# Fitting a minibinder to the loops of a DUF6966 domain

The surface we are covering belongs to a DUF6966 domain-containing protein from the Terrabacteria group. Much of it is a long, glycine-rich loop, flanked by a short loop bearing a tryptophan, the beginning of a helix and a proline- and tyrosine-containing stretch near the C-terminus. A 75-residue minibinder lays its first two helices across it.

The target's sequence is: MDYYLQALQTMHYILNSQNDPNAWFENWVKWISKDITDWEFRQNTDHHIRAYGGMGSFNDLPQIRGGNGNYSIIFDLLRSFCYRFAHLYGKVNKPLDELEEEILHDICNADYQPYKVVNEQVTDYLRAGTLLKNIDVIR

Our starting design is: MTEKLLKEYFDFKFKKLLNRAKKYEGDPESFKKVLSYLELDYKIIIEDTGIDSPEFFELYESRKREFFRVFLRRQ

Folding the sequences together gives this model.
Amino acid sequence: MDYYLQALQTMHYILNSQNDPNAWFENWVKWISKDITDWEFRQNTDHHIRAYGGMGSFNDLPQIRGGNGNYSIIFDLLRSFCYRFAHLYGKVNKPLDELEEEILHDICNADYQPYKVVNEQVTDYLRAGTLLKNIDVIR
Amino acid sequence: MTEKLLKEYFDFKFKKLLNRAKKYEGDPESFKKVLSYLELDYKIIIEDTGIDSPEFFELYESRKREFFRVFLRRQ
């Protein structure tokens, strides 16, 4: 399973797991569901790109609960990956695997990234195709 | 996850959101959302993780003061 699909599925799971009385995440759960369908059946990322915009867009979510704070950090890493992948896919002449590894490497080696504590574990599970399955054992 | 990292992440989110609100300068509702997210994020972190230290309170209060300094200058 490619990293983009795993990241979308994991973000979907995290958002869907939130206790959401104010409906902060409900529309984004539906949005990511369409992103997954668009990718699986059409290899298209345009709908995901449109999630990023002005104030209150997909970049501007309330604190995400879970994993003793780790869900929020993991989500931020995955969102950064999906953003970059969606903008580059079909724009560069590279095999899918190579593009995904380059993006992941760049994100995990950035100087100021709050998800540094989870980088290695997320990377390992992405490469194994088991990120969602192991989301709750990441420390 | 360490209290240090959660505080760094909290601060990172605030600064990112404040910078985005500065870009949408003609929209006071977007600017007020920064304060709403700061207060909400503070509450959620305490509820989710149990991290409720004087150092975290002081960070929150300091960022609230920073928000008001920026907001009032733009009035």

All the structures and effects here come from computation, and none from experiment. At each step a script mutates the template, meaning the best design so far, and we compare the variant with it.

## Helix 2 and the long loop

Were the binder to take on S30F and D41M, both in helix 2, the predicted result would be a loss of binding. F30 touches the target's M55, as the serine does. M41 still rests against the target's Q63, but cannot make the aspartate's hydrogen bond to its backbone. The binder's L17 also leaves the target's M55 and D60. We cannot divide the blame, and we keep the starting design.

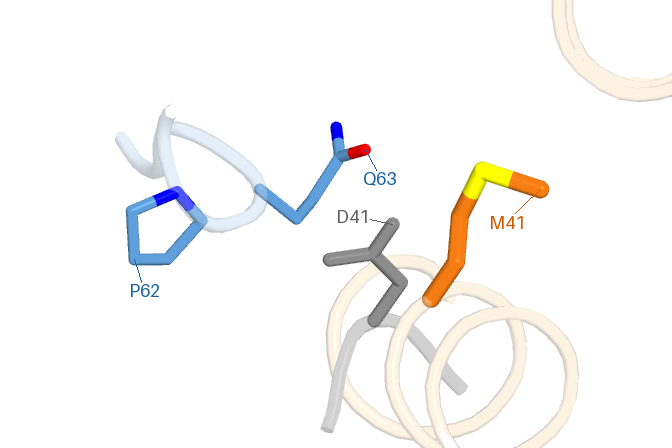
D41M beside the target's P62 and Q63, with the old side chain in gray, the new one in orange and target residues in blue. These views use one predicted model apiece and draw its polar contacts as dashes; a bond that most other predictions lack is treated as absent in the text.

## Along the two helices

If the binder is edited by L5Q and K16H in helix 1, it is predicted to bind more strongly. L5 lies against the target's P114 and V117, whereas Q5 hydrogen-bonds to the backbone of P114. K16 sits near the target's R79, positive beside positive, while the mostly neutral H16 has no lasting contact. The new bond, the relief of repulsion or both could be responsible. This pair goes into the template.

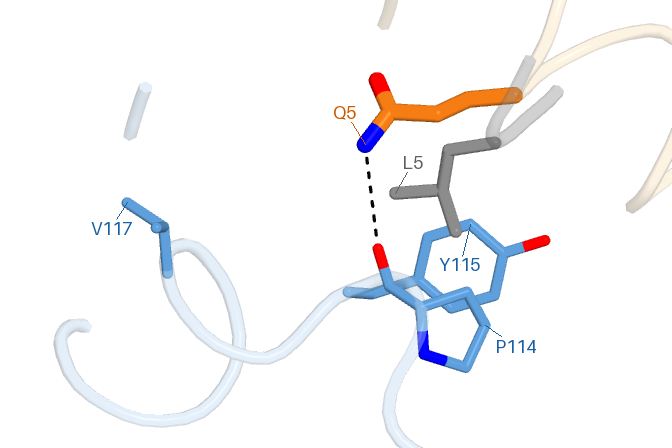
L5Q with the target's P114, Y115 and V117.

For F12R in helix 1 and L40Y in helix 2, the affinity prediction is an improvement over the template. F12 has no consistent partner in that template, but R12 reaches a hydrogen bond with the target's Y115. Y40 covers the target's W24 and P62 as leucine does, now with an aromatic face that may suit their rings. The binder's H16 also finds the target's D60. We carry both mutations forward, without knowing which contributes more.

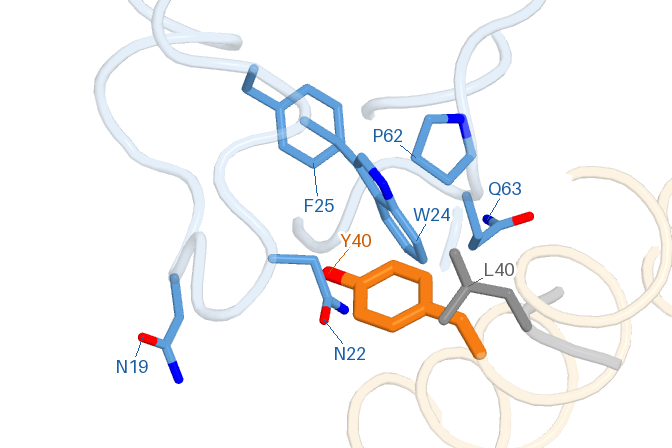
L40Y with target residues including W24, P62 and Q63.

Against the target, the M1F and I44L variant is predicted to perform far worse than the template. The binder's N-terminal M1 nestles against the target's G69, I73 and Y115, and I44 in helix 2 lies on its Q63 and R65. A rigid ring or a differently branched chain may fit badly, but the variant has no reliable placement, so we cannot tell. Both are dropped.

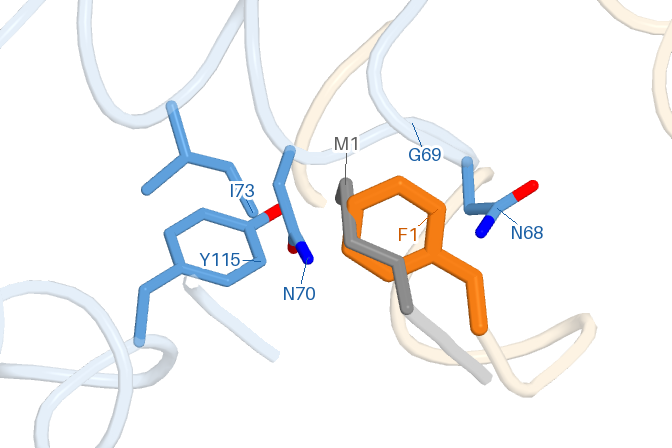
M1F near the target's G69, I73 and Y115.

## The glycine-rich stretch

Were the binder to take on Y24K, in the loop after helix 1, we would expect a large loss of binding. The tyrosine covers the target's G54 and M55 and hydrogen-bonds to the M55 backbone. With lysine, no dependable complex emerges. Glycine leaves the backbone exposed, and a flat ring probably covers it better than a flexible, charged chain can. Tyrosine stays.

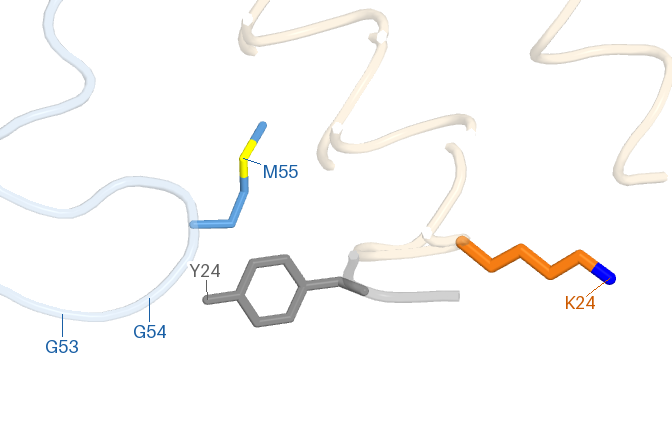
Y24K, laid onto the earlier design's pose, beside the target's G53, G54 and M55.

If we introduce R20Y in helix 1 and I45T in helix 2, the binder is predicted to bind much less strongly. R20 hydrogen-bonds to the backbone of the target's G53 and G54 and forms a salt bridge with its D60. I45 leans on the target's Q63. Tyrosine lacks the charge and threonine offers less nonpolar surface, so either could matter. The variant's position on the target is uncertain, and we discard it.

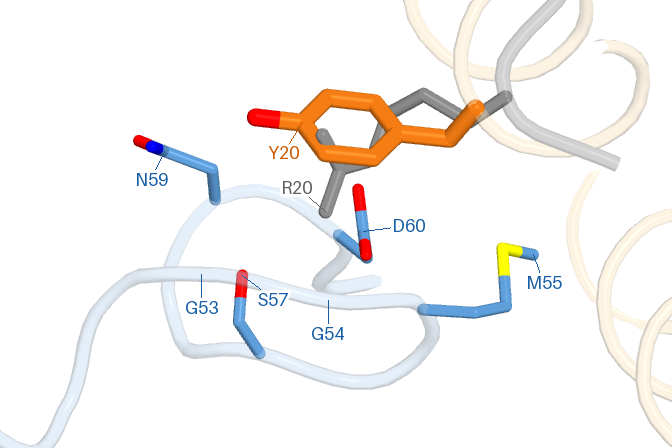
R20Y with target residues including G53, G54 and D60.

## Helix 2 and its partners

For Y40W in helix 2, predicted affinity rises above the template's. The tyrosine contacts the target's W24 and P62. Tryptophan keeps these, extends to P21 and Q63, and hydrogen-bonds to the Q63 backbone. This mutation comes alone, so it earns the credit. Presumably the larger ring bridges the two target loops better, while its NH supplies a donor. W40 joins the template.

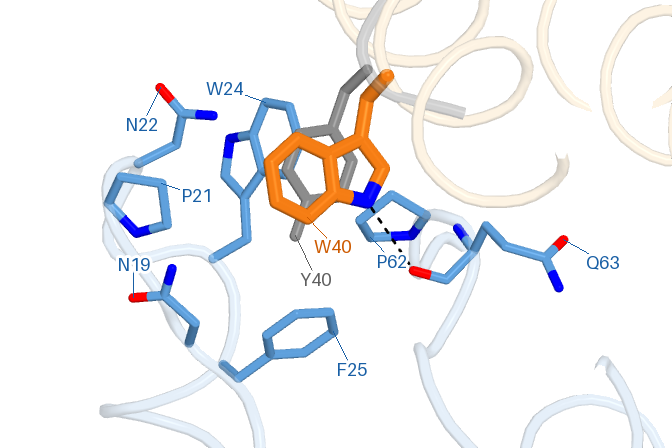
Y40W with target residues including P21, W24, P62 and Q63.

The variant with K33E and I44V, both in helix 2, is predicted to fare far worse than the template. K33 lies along the target's M55 and G56, and I44 against its Q63 and R65. One mutation reverses a charge and the other shortens a nonpolar side chain. With no trustworthy arrangement to inspect, we cannot separate their effects, and we keep neither.

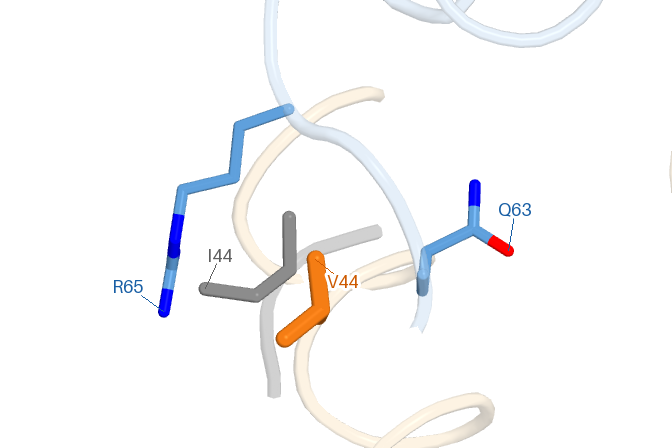
I44V beside the target's Q63 and R65.

Were the binder to take on D41M alone, the result would be a large predicted loss of binding. Again methionine touches the target's Q63 but gives up the backbone hydrogen bond. Further away, the binder's L17 and K33 lose the target's M55, and R20 loses its bond to G53. I infer that the aspartate helps hold the long loop in register, and it stays.

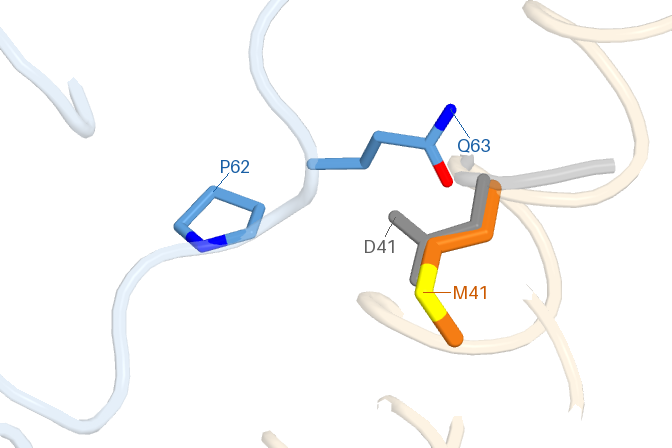
D41M next to the target's P62 and Q63.

If the binder is edited by K33E alone, it is expected to bind much less strongly. The lysine's contacts with the target's M55 and G56 give way to a complex too uncertain to read. A negative charge may be unwelcome on a loop that already carries D60. This mutation could by itself explain the result of its pairing with I44V, which leaves valine's effect unknown. We retain K33.

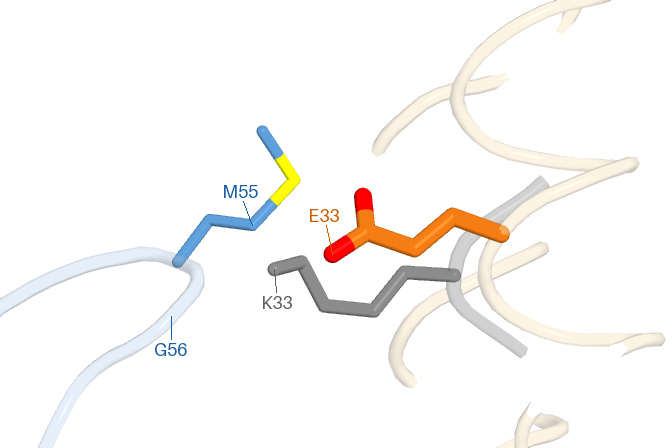
K33E by the target's M55 and G56.

For Y37L in helix 2, the affinity prediction is a steep decline from the template. Y37 spans the target's W24, D60, L61 and P62 and hydrogen-bonds to the D60 backbone. Leucine holds only W24 and P62, and the binder's L17 and R20 lose contacts too. The site appears to need the ring's reach, its hydroxyl or both, so Y37 remains.

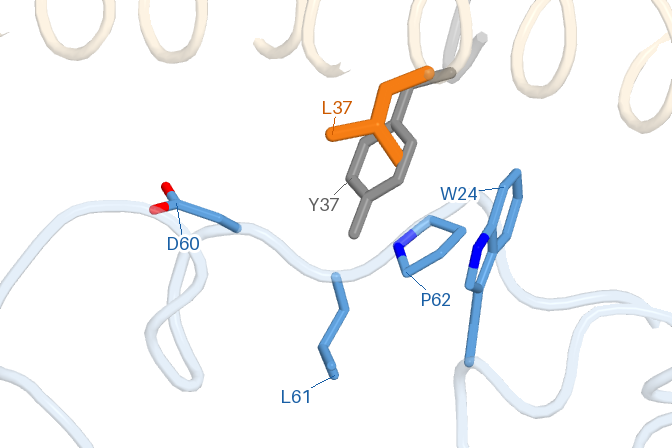
Y37L among the target's W24, D60, L61 and P62.

## Around the target's M55

The variant carrying E8F and L17Y, both in helix 1, is predicted to perform far worse than the template. E8 has no regular partner, while F8 meets the target's Y112. L17 touches the target's M55 and D60; Y17 keeps D60 and bonds to the L61 backbone, but leaves M55. The binder's K33 also loses M55 and G56. The new contacts seem not to repay the old ones, and we drop the pair.

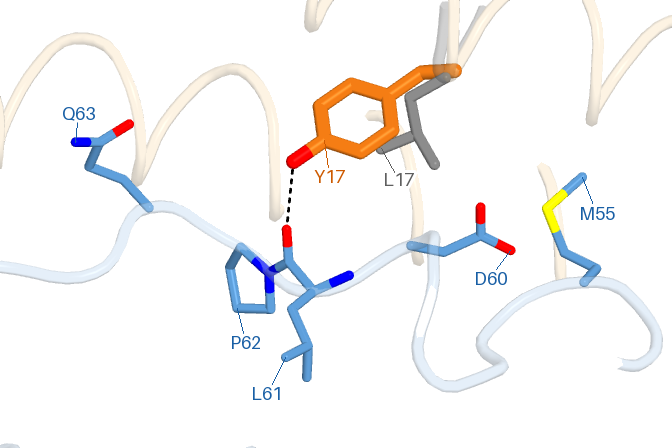
L17Y with the target's M55 and D60 through Q63.

Were the binder to take on L17Y with S30F in helix 2, predicted binding would fall sharply. Here Y17 gives up the leucine's hold on M55 and only grazes the target from D60 to Q63. F30 contacts M55, as the serine does, but the binder's K33 comes away from it. The added rings may crowd this region, though neither is tested alone. The template stands.

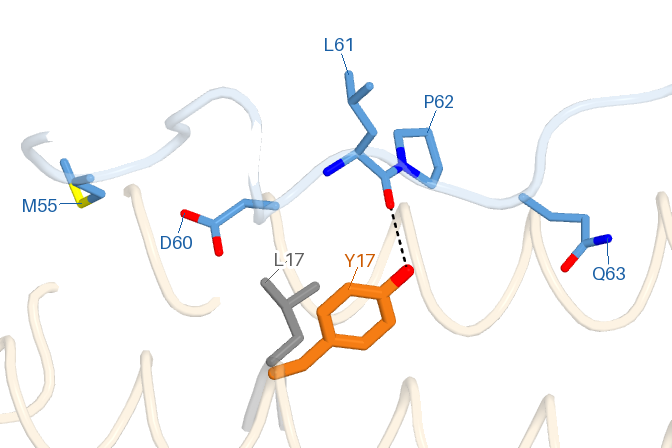
L17Y near the target's M55, D60, L61, P62 and Q63.

If we edit the binder by V34L in helix 2 and F67M in helix 3, it is predicted to bind much more weakly. V34 just brushes the target's M55, and L34 makes fuller contact. Yet the binder's L17 loses M55 and D60, and R20 its bond to G53. Position 67 has no persistent target contact with either residue. Crowding or altered packing within the binder might be responsible, and we adopt neither mutation.

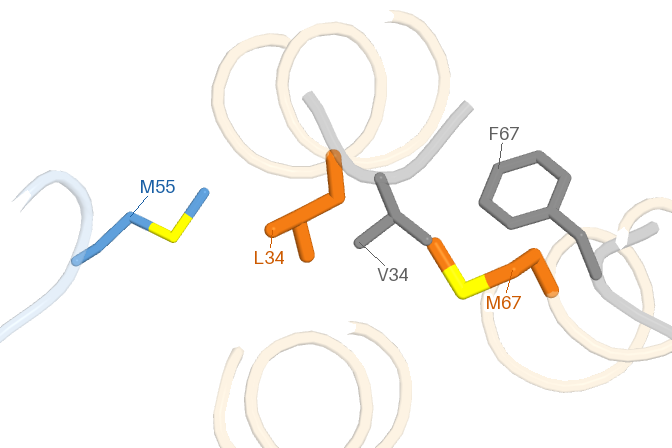
V34L and F67M, with the target's M55.

For R12V in helix 1 and K33T in helix 2, predicted affinity stays about level with the template. R12, now resting on the target's Y112, gives way to a valine with no lasting contact. T33 keeps the target's M55 but not G56, and the binder's H16 loses its bond to D60. So position 33 can apparently do without a positive charge, which suggests that glutamate's trouble is its negative one. The template is unchanged.

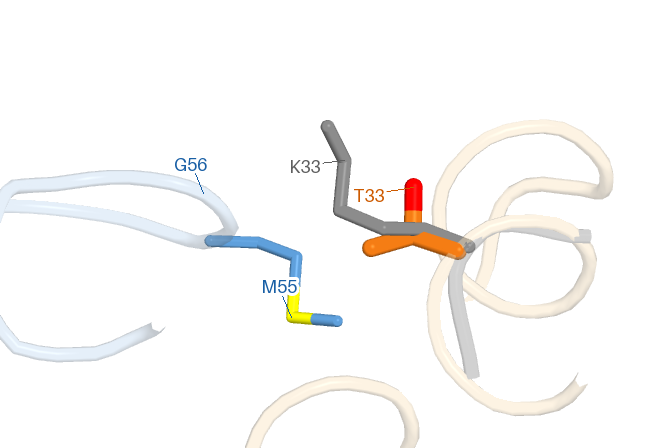
K33T beside the target's M55 and G56.

## The edges and centre of the interface

The T2N variant is predicted to perform on par with the template. Position 2 sits in the binder's N-terminal loop, where neither threonine nor asparagine engages the target consistently. That fits an exchange of small polar residues outside the contact surface. We stay with threonine.

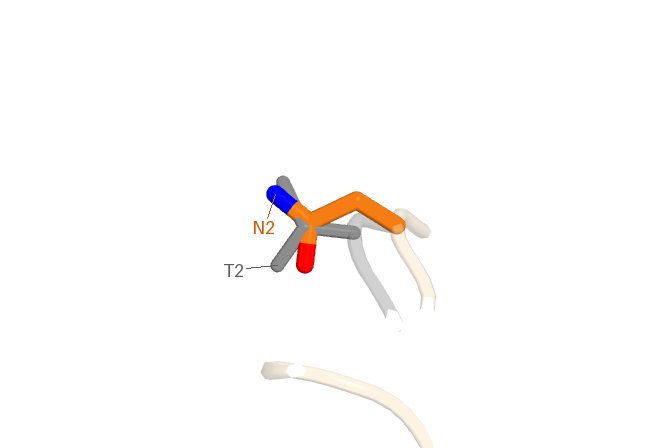
T2N, with no target residue close enough to be drawn.

Were the binder to take on E8F in helix 1 and W40Y in helix 2, we would predict a large loss of binding. Unlike the glutamate, F8 reaches the target, at Y112, P114 and Y115. But Y40 gives up P21 and the Q63 backbone bond, and the binder's Y9 loses the target's I73 and D76. Undoing the tryptophan probably explains part of the loss, and F8 may add to it. Both are left behind.

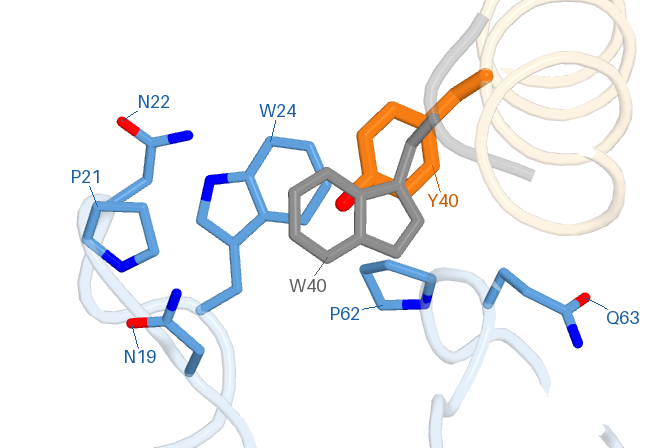
W40Y with target residues including P21, W24, P62 and Q63.

If the binder is edited by D27N, in the loop before helix 2, together with K33E, it is expected to bind far less strongly. Position 27 has no stable target contact before or after. E33 loses the lysine's contacts with the target's M55 and G56, and the binder's L17 and S30 also leave M55. Removing a nearby negative charge does not rescue the glutamate, and we keep the template.

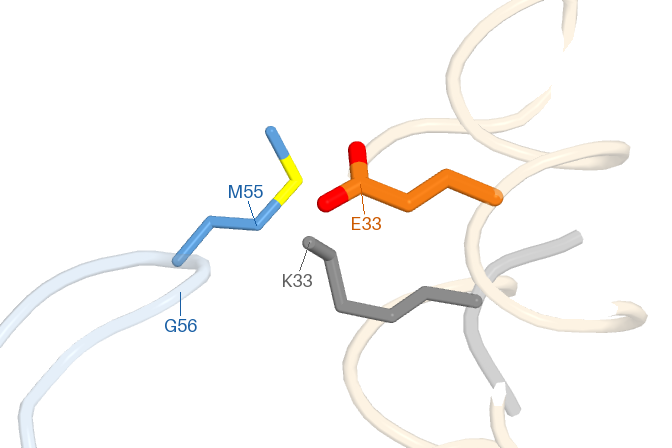
K33E with the target's M55 and G56.

For L17Y in helix 1 and S53T, in the loop after helix 2, the affinity prediction shows no real departure from the template. Position 53 stays clear of steady contact either way. Y17 trades the target's D60 for a bond to the L61 backbone, and this time keeps M55, while the binder's Y37 loses its bond to the D60 backbone. Tyrosine can therefore be tolerated at 17, perhaps when M55 remains covered. We do not carry the pair forward.

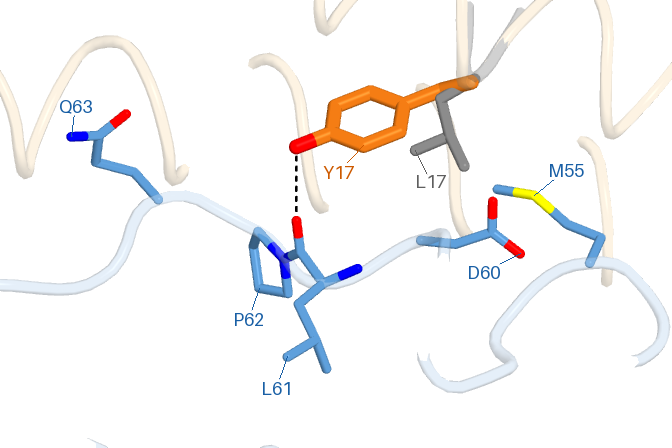
L17Y alongside the target's M55 and D60 through Q63.

## The whole interface

The best design is the template produced by Y40W. Relative to the start it carries L5Q, F12R, K16H and L40W, and it is predicted to bind far better, with a confidently modelled interface.

Its sequence is: MTEKQLKEYFDRKFKHLLNRAKKYEGDPESFKKVLSYLEWDYKIIIEDTGIDSPEFFELYESRKREFFRVFLRRQ

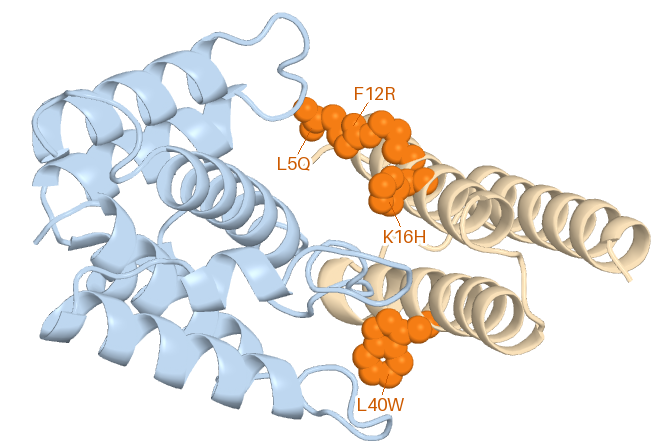
The final complex, with the target in pale blue, the binder in pale orange and the side chains that differ from the start as orange spheres.

So what does this target want? The predictions favor aromatic side chains and hydrogen bonds to the exposed backbone of its long loop. Single mutations give the clearest evidence: tryptophan at binder position 40 across the target's P21, W24, P62 and Q63, tyrosine at 37 bonding to D60, tyrosine at 24 over G54 and M55, and aspartate at 41 bonding to Q63.

The favored design also keeps R20 paired with the target's D60, nonpolar residues at 1, 17, 44 and 45, and polar Q5 and H16, though these are only tested in pairs. Position 12 looks flexible, and position 33 accepts lysine or threonine.

The predictions argue against glutamate at 33, and against replacing the ring at 24 with lysine, the ring at 37 with leucine or the aspartate at 41 with methionine. They also suggest caution with extra bulk at 8, 30 and 34, which appears only in losing pairs. Many of the weaker variants pull position 17 off the target's M55, so the predictions favor additions that leave the existing hold on that loop intact.